# Tuning a minibinder against a MarR family protein

The target is a MarR family protein from Demequina, or possibly one domain of it.

Target sequence: MDDVRQATLAALFTAVQGVSQAGAVALGDLTASSTRQLLGTLHREGDLDLRALAHRLRIAPPAIAQIAARLEDRGLIERLADPANAHGVLLHLTEDGATMVTEWLRELADSLCPALAHLTAEDWATLAAAAELLGTADLSALRPEADEPTDGGVHSI

Starting binder, 64 residues: MTKEEAEKLMQEYGDDLFSKNDSNEMYNLFYAYWRKLLTGDFDSEEEYEEFVLDAIRDMGKIVE

Computed backbone of the complex, before any changes:
Amino acid sequence: MDDVRQATLAALFTAVQGVSQAGAVALGDLTASSTRQLLGTLHREGDLDLRALAHRLRIAPPAIAQIAARLEDRGLIERLADPANAHGVLLHLTEDGATMVTEWLRELADSLCPALAHLTAEDWATLAAAAELLGTADLSALRPEADEPTDGGVHSI
Amino acid sequence: MTKEEAEKLMQEYGDDLFSKNDSNEMYNLFYAYWRKLLTGDFDSEEEYEEFVLDAIRDMGKIVE
């Protein structure tokens, strides 16, 4: 039972990683992976402080600060005051930043079309159902260091 | 120093700082100084050096 679920998830992770890498190569995408990971994380999880981003992305603090500063200068993220911490600062994905993330995902998908041309309408329906199922995952249960976003839980630990 | 040299020094000093203090206060202070360095239009190499020395002094105060 658990072995089948394990094997299924492992196969999905392997397949997605392989096609995503091949699609990025075909697209000619030379954008730094950490830049896209930062923007993508804000897109998925909403506003986060810089320390939370460093820990989620496992990027050294000076490097994540450098990446964030460049993205802010480009208008792709902005700083907001943290309502739960008078001295805290949250990073917020701007409309331009969100557009960049969604356009990149669209371009990646388009670059993969030739490699998936053999799939039938039923195969695409299966993939859509799988994406919907994974979209229901409760990812907040998996982030012990980011714990619970609460009104009083924003301070340093 | 040049702007590029100041950026390198800030990154190297940052590695040392964060090994000693991983608080939100340190992240916010480092980010504020980094933003000013990145977007600043300083008039001379001496101003870059003075900026970095001021940043190191301020961040050093909260490491303790």

Every structure and binding outcome here comes from computation, and none has been measured.

## R to Y at position 35

Problem: Binder R35 rests against target A69 and forms a salt bridge with E72, close to the target's positively charged R79. Could mutating it to Y weaken the interaction?

Solution: Unlikely; the predicted interaction strengthens, and this mutant becomes the parent sequence, the best design so far. Y35 lies across target A69, E72 and D73, while binder Y31 gains contact with target L91. Broader packing and relief from charge repulsion probably outweigh the lost salt bridge.

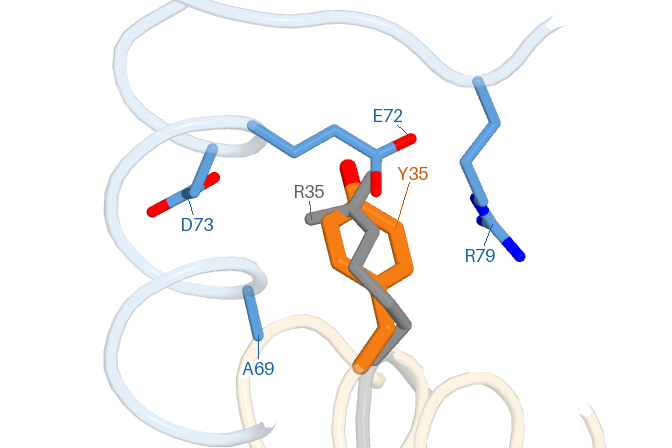
R to Y at position 35 beside target A69, E72, D73 and R79, with the old side chain gray, the new one orange and target residues blue. Here and below, any dashes link polar atoms that lie close in one sampled model; the text goes by what most predictions agree on, which may be fewer bonds.

## Y to F at position 31

Problem: Binder Y31 nestles among target L50, A65, A68, A69, R79 and L91 and hydrogen bonds to E72. If the F mutant were built, would it beat the parent sequence?

Solution: Probably not; it is predicted to fall far short. F31 keeps most of the packing but loses target A65 and the bond to E72. The tyrosine hydroxyl seems to be an important anchor.

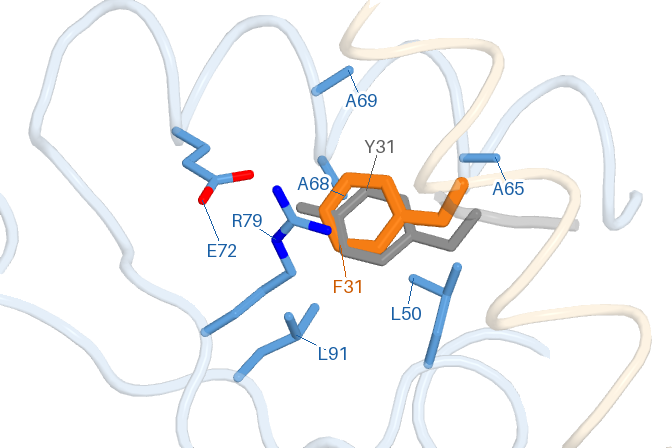
Y to F at position 31, with target L50, A65, A68, A69, E72, R79 and L91.

## Y to F at position 35

Problem: Binder Y35 covers target A69, E72 and D73. Does F here improve recognition of the target?

Solution: No; predicted recognition is about the same, so Y35 stays. F35 touches the same residues, suggesting that the ring does the work and this hydroxyl is dispensable.

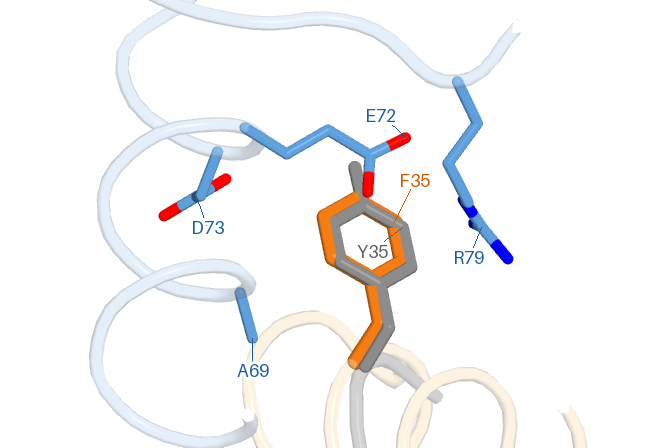
Y to F at position 35, with target A69, E72, D73 and R79.

## N to V at position 28

Problem: Binder N28 hydrogen bonds to the backbone of target H87 and leans on V89. True or false: mutating it to V makes a weaker binder.

Solution: True, predicted binding is much weaker. The mutant has no reliable placement on the target, so its contacts are unknown. Valine's side chain cannot hydrogen bond to the target's loop, and its branching suits a helix poorly; either could contribute.

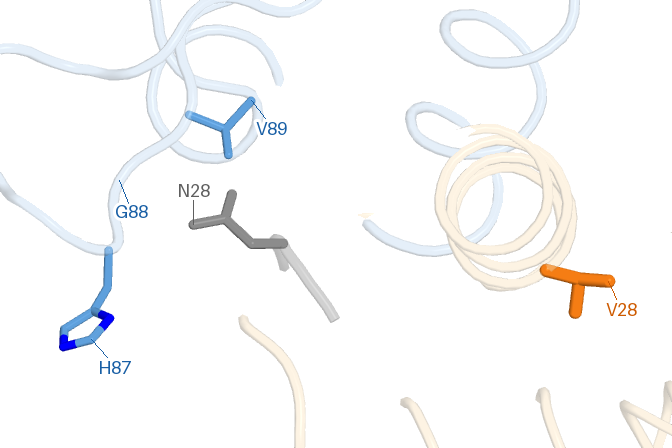
N to V at position 28, overlaid on the parent sequence's pose, with target H87, G88 and V89.

## Y to W at position 27

Problem: Binder Y27 sits against target L50, R51, A54 and P61. Is the W mutant better, worse or tied?

Solution: Worse, by a wide predicted margin. W27 keeps those neighbours and adds target I64. Elsewhere, binder D15 and W34 gain contacts, but binder F18, N24 and Y31 lose touch with target P62, R51 and L91, respectively. The larger ring may nudge the binder out of position.

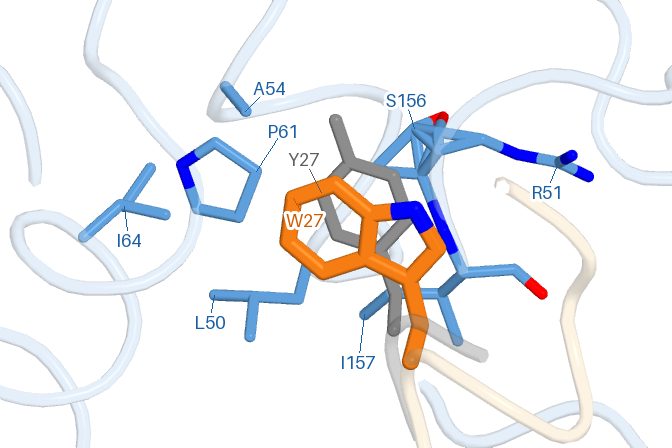
Y to W at position 27, with target L50, R51, A54, P61 and I64 among the residues drawn.

## Q to L at position 11

Problem: Binder Q11 touches target P62 and hydrogen bonds to its backbone. Does mutating it to L favour or disfavour binding?

Solution: It favours binding in the prediction, and L11 joins Y35 in the parent sequence. L11 packs against target P62 and Q66, though binder Y31 slips off target L91. A nonpolar side chain plausibly suits the proline ring well enough to repay the lost hydrogen bond.

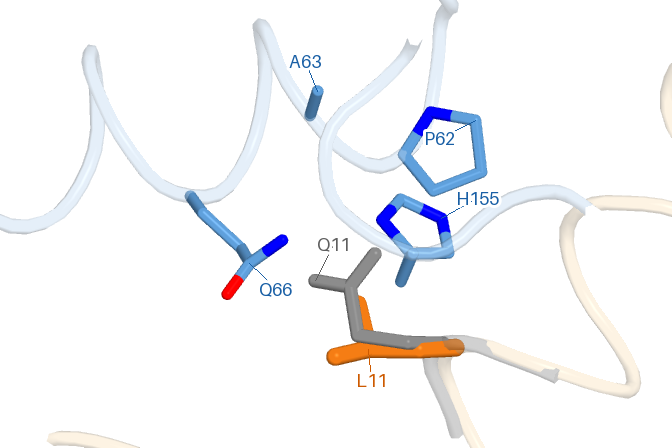
Q to L at position 11, with target P62, A63, Q66 and H155.

## Y to W at position 27, alongside L11

Problem: In the updated parent sequence, binder Y27 still contacts target L50, R51, A54 and P61. Could mutating it to W weaken the interaction in this setting?

Solution: Yes, the predicted interaction weakens sharply. W27 again reaches target I64, but binder D22 loses its salt bridge to target R51 and its hydrogen bond to H55, and binder N24 leaves R51. Extra bulk appears to cost more nearby than it gains locally.

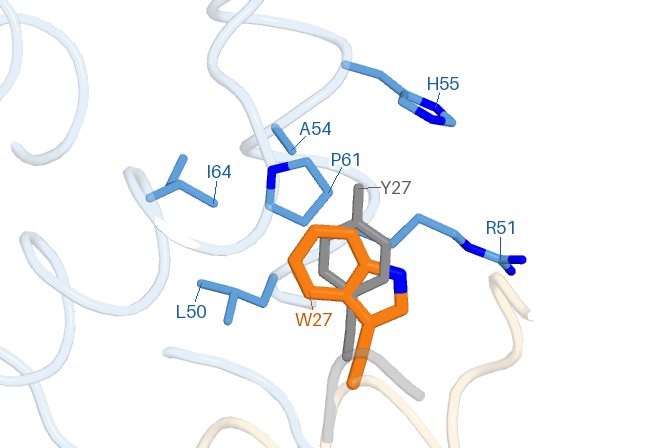
Y to W at position 27, with target L50, R51, A54, H55, P61 and I64.

## Y to L at position 35

Problem: Binder Y35 spans target A69, E72 and D73. Would an L mutant outdo the parent sequence?

Solution: Probably not; it is expected to bind far less well. L35 reaches only target A69, which binder W34 now also touches. Being nonpolar seems insufficient without a ring's length and flat face.

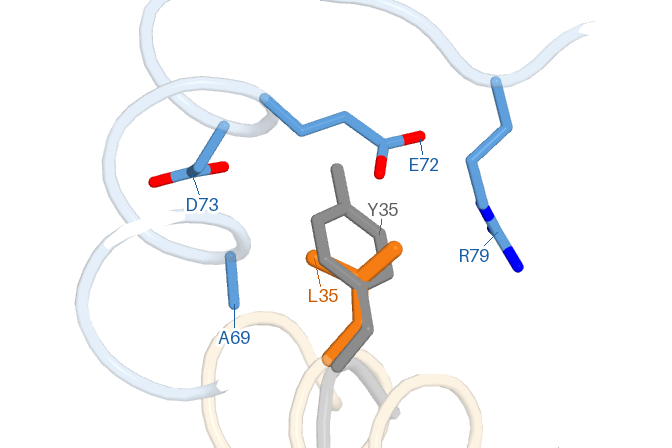
Y to L at position 35, with target A69, E72, D73 and R79.

## D to E at position 15

Problem: Binder D15 only grazes target P62. Does lengthening it to E improve recognition?

Solution: No; modelled recognition is essentially unaffected, and D15 stays. E15 does settle against target P62, but a carboxylate probably has little to gain from a proline ring.

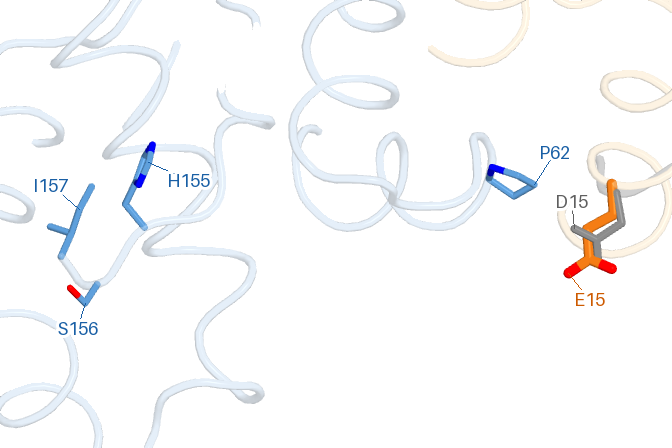
D to E at position 15, with target P62, H155, S156 and I157.

## Y to R at position 27

Problem: Binder Y27 occupies the patch formed by target L50, R51, A54 and P61. True or false: R here makes a weaker binder.

Solution: True, it is predicted to be far weaker, and no trustworthy bound arrangement emerges. Arginine would bring positive charge to a largely nonpolar patch beside target R51. Together with the W mutants, this suggests that both size and chemistry matter here.

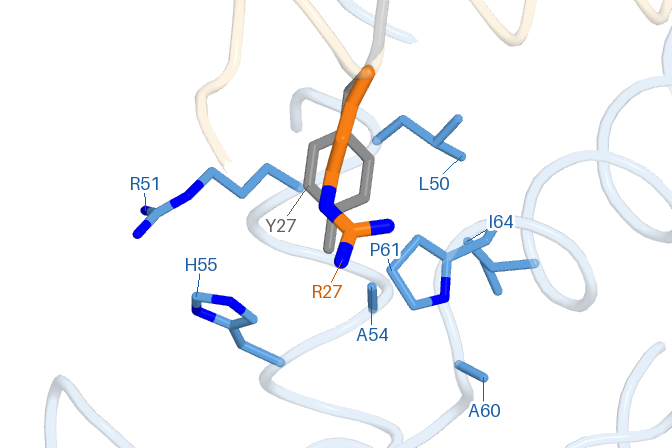
Y to R at position 27, overlaid on the parent sequence's pose, with target L50, R51, A54 and P61 among the residues drawn.

## Y to L at position 31

Problem: Binder Y31 contacts target L50, A65, A68, A69 and R79, with hydrogen bonds to E72 and the backbone of A68 and A69. Tag the L mutant as better, worse or tie.

Solution: Worse; predicted binding drops steeply, and the mutant's position on the target is uncertain. Leucine lacks the ring as well as the hydroxyl, and this pocket apparently needs the whole tyrosine.

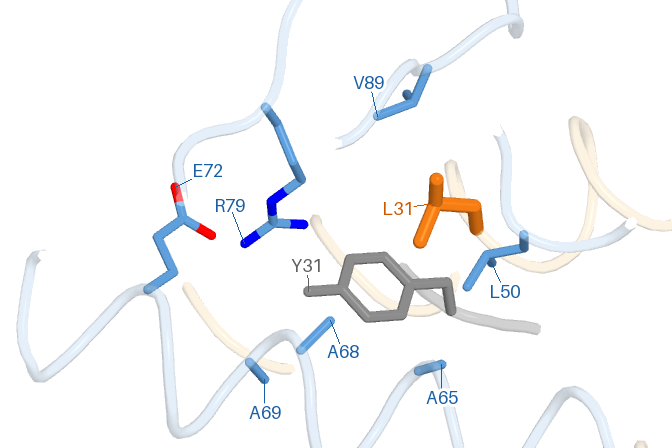
Y to L at position 31, with target L50, A65, A68, A69, E72, R79 and V89.

## Y to Q at position 35

Problem: Binder Y35 lies along target A69, E72 and D73. How does mutating it to Q bear on binding?

Solution: It strongly disfavours predicted binding. Q35 retains target A69 and E72 but misses D73. Binder Y31 regains target L91, while binder N28 loses its bond to the target's H87 backbone. Only Y and F reach D73 from this position, which points to aromatic coverage as the useful feature.

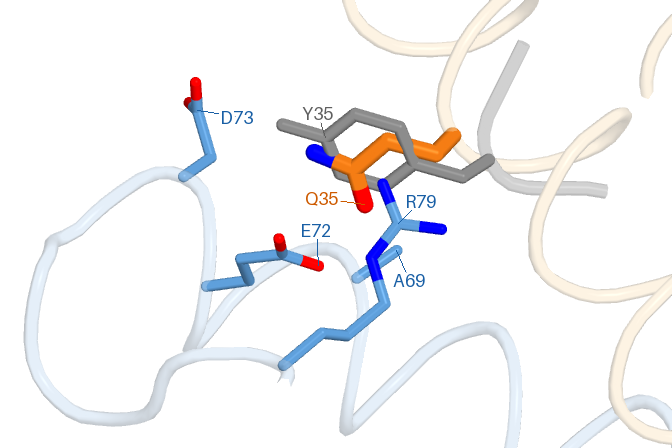
Y to Q at position 35, with target A69, E72, D73 and R79.

## D to L at position 22

Problem: Binder D22, in the loop between the helices, holds target R51 through a salt bridge and a backbone hydrogen bond, and also hydrogen bonds to H55. Could mutating it to L weaken the interaction?

Solution: Yes, a large loss is predicted, and the mutant finds no dependable pose. A greasy side chain may suit these polar neighbours poorly, or may alter the shape of the binder's loop.

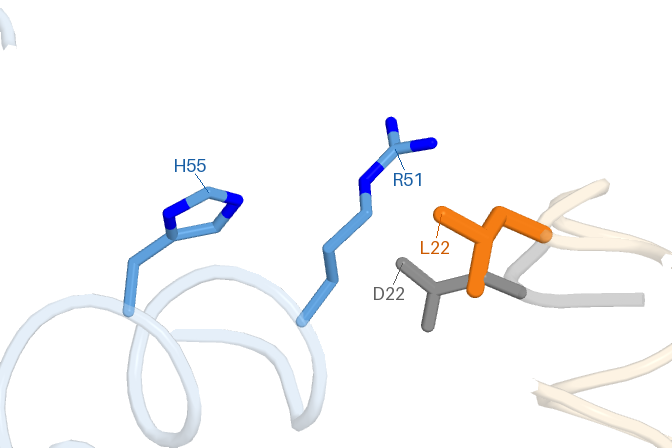
D to L at position 22, with target R51 and H55.

## W to M at position 34

Problem: Binder W34 leans on target Q66. Assuming the M mutant were built, would it beat the parent sequence?

Solution: Most likely, yes; predicted binding improves, and M34 is carried forward. It touches target Q66 and A69. Binder E7 gains a hydrogen bond to target Q66 and a salt bridge to R70, and binder Y31 recovers target L91, although binder D22 loses its bond to target H55. Slimmer, flexible methionine may let the helices settle together more comfortably.

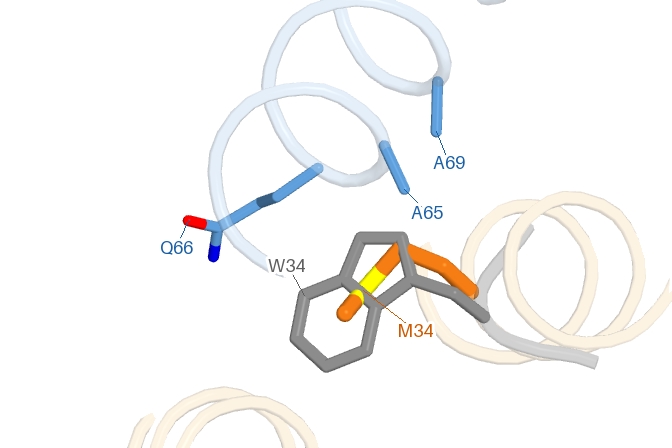
W to M at position 34, with target A65, Q66 and A69.

## D to N at position 22

Problem: Binder D22 now engages target R51 through its backbone hydrogen bond and salt bridge. Does N here confer improved recognition?

Solution: No; computed recognition hardly changes, so D22 remains. N22 gives up the salt bridge but keeps the backbone bond. Given the L mutant, a small polar residue seems to matter more than the charge.

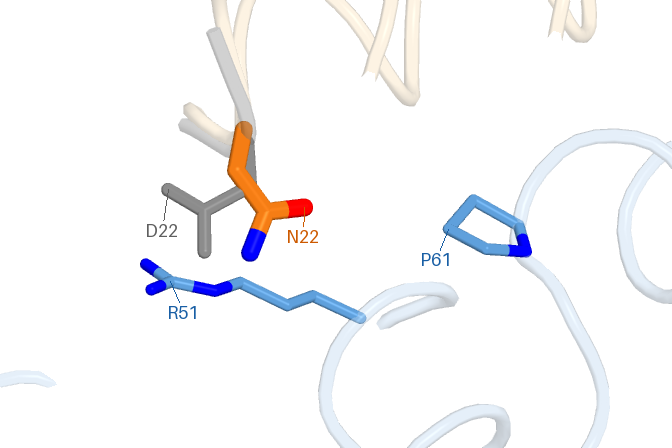
D to N at position 22, with target R51 and P61.

## N to D at position 24

Problem: Binder N24 rests on target R51. True or false: mutating it to D makes a weaker binder.

Solution: False; predicted binding barely shifts, and N24 stays. D24 forms a salt bridge with target R51, hydrogen bonds to N85 and touches H87. However, it approaches the target's negatively charged D49, and binder Y27 loses target A54. Gains and losses may cancel.

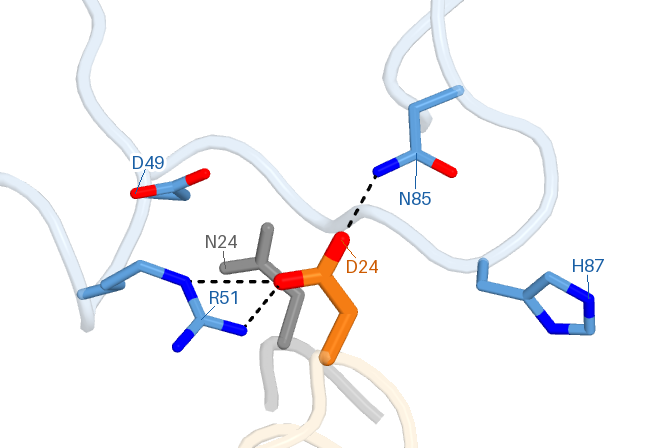
N to D at position 24, with target D49, R51, N85 and H87.

## The resulting design

The best design carries R to Y at position 35, Q to L at position 11 and W to M at position 34. It is predicted to bind far better than the starting binder, with a confidently modelled interface.

Final sequence: MTKEEAEKLMLEYGDDLFSKNDSNEMYNLFYAYMYKLLTGDFDSEEEYEEFVLDAIRDMGKIVE

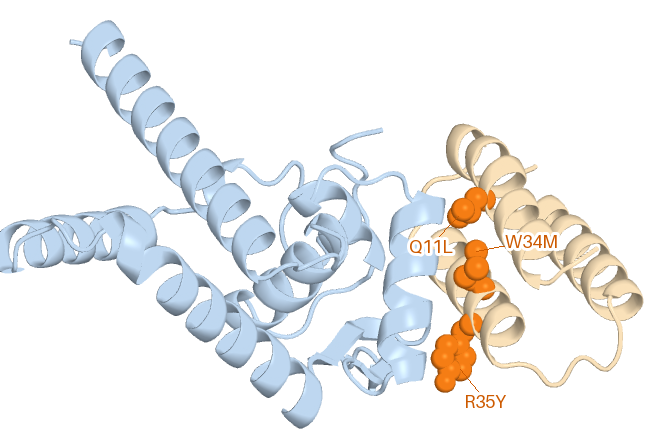
The final complex, with the target pale blue, the binder pale orange and side chains that differ from the start as orange spheres.

## What this target wants

The predictions favour an aromatic core on the binder's second helix. Position 31 needs tyrosine, with its ring near target L50 and A68 and its hydroxyl at E72. Position 27 favours tyrosine against target L50, R51, A54 and P61. Position 35 accepts Y or F across target A69, E72 and D73.

Around this core, the models prefer binder L11 against target P62 and Q66, M34 against target Q66 and A69, N28 at the target's H87 backbone, and D or N at position 22 beside target R51. Binder E7, F18, F30, L38 and T39 also contact the target, but their preferences are untested.

The predictions argue against W or R at binder position 27, F or L at 31, L or Q at 35, V at 28 and L at 22. Extra contacts from acidic side chains at 15 and 24 bring no clear predicted gain, so a new contact is best judged by what happens to the rest of the interface.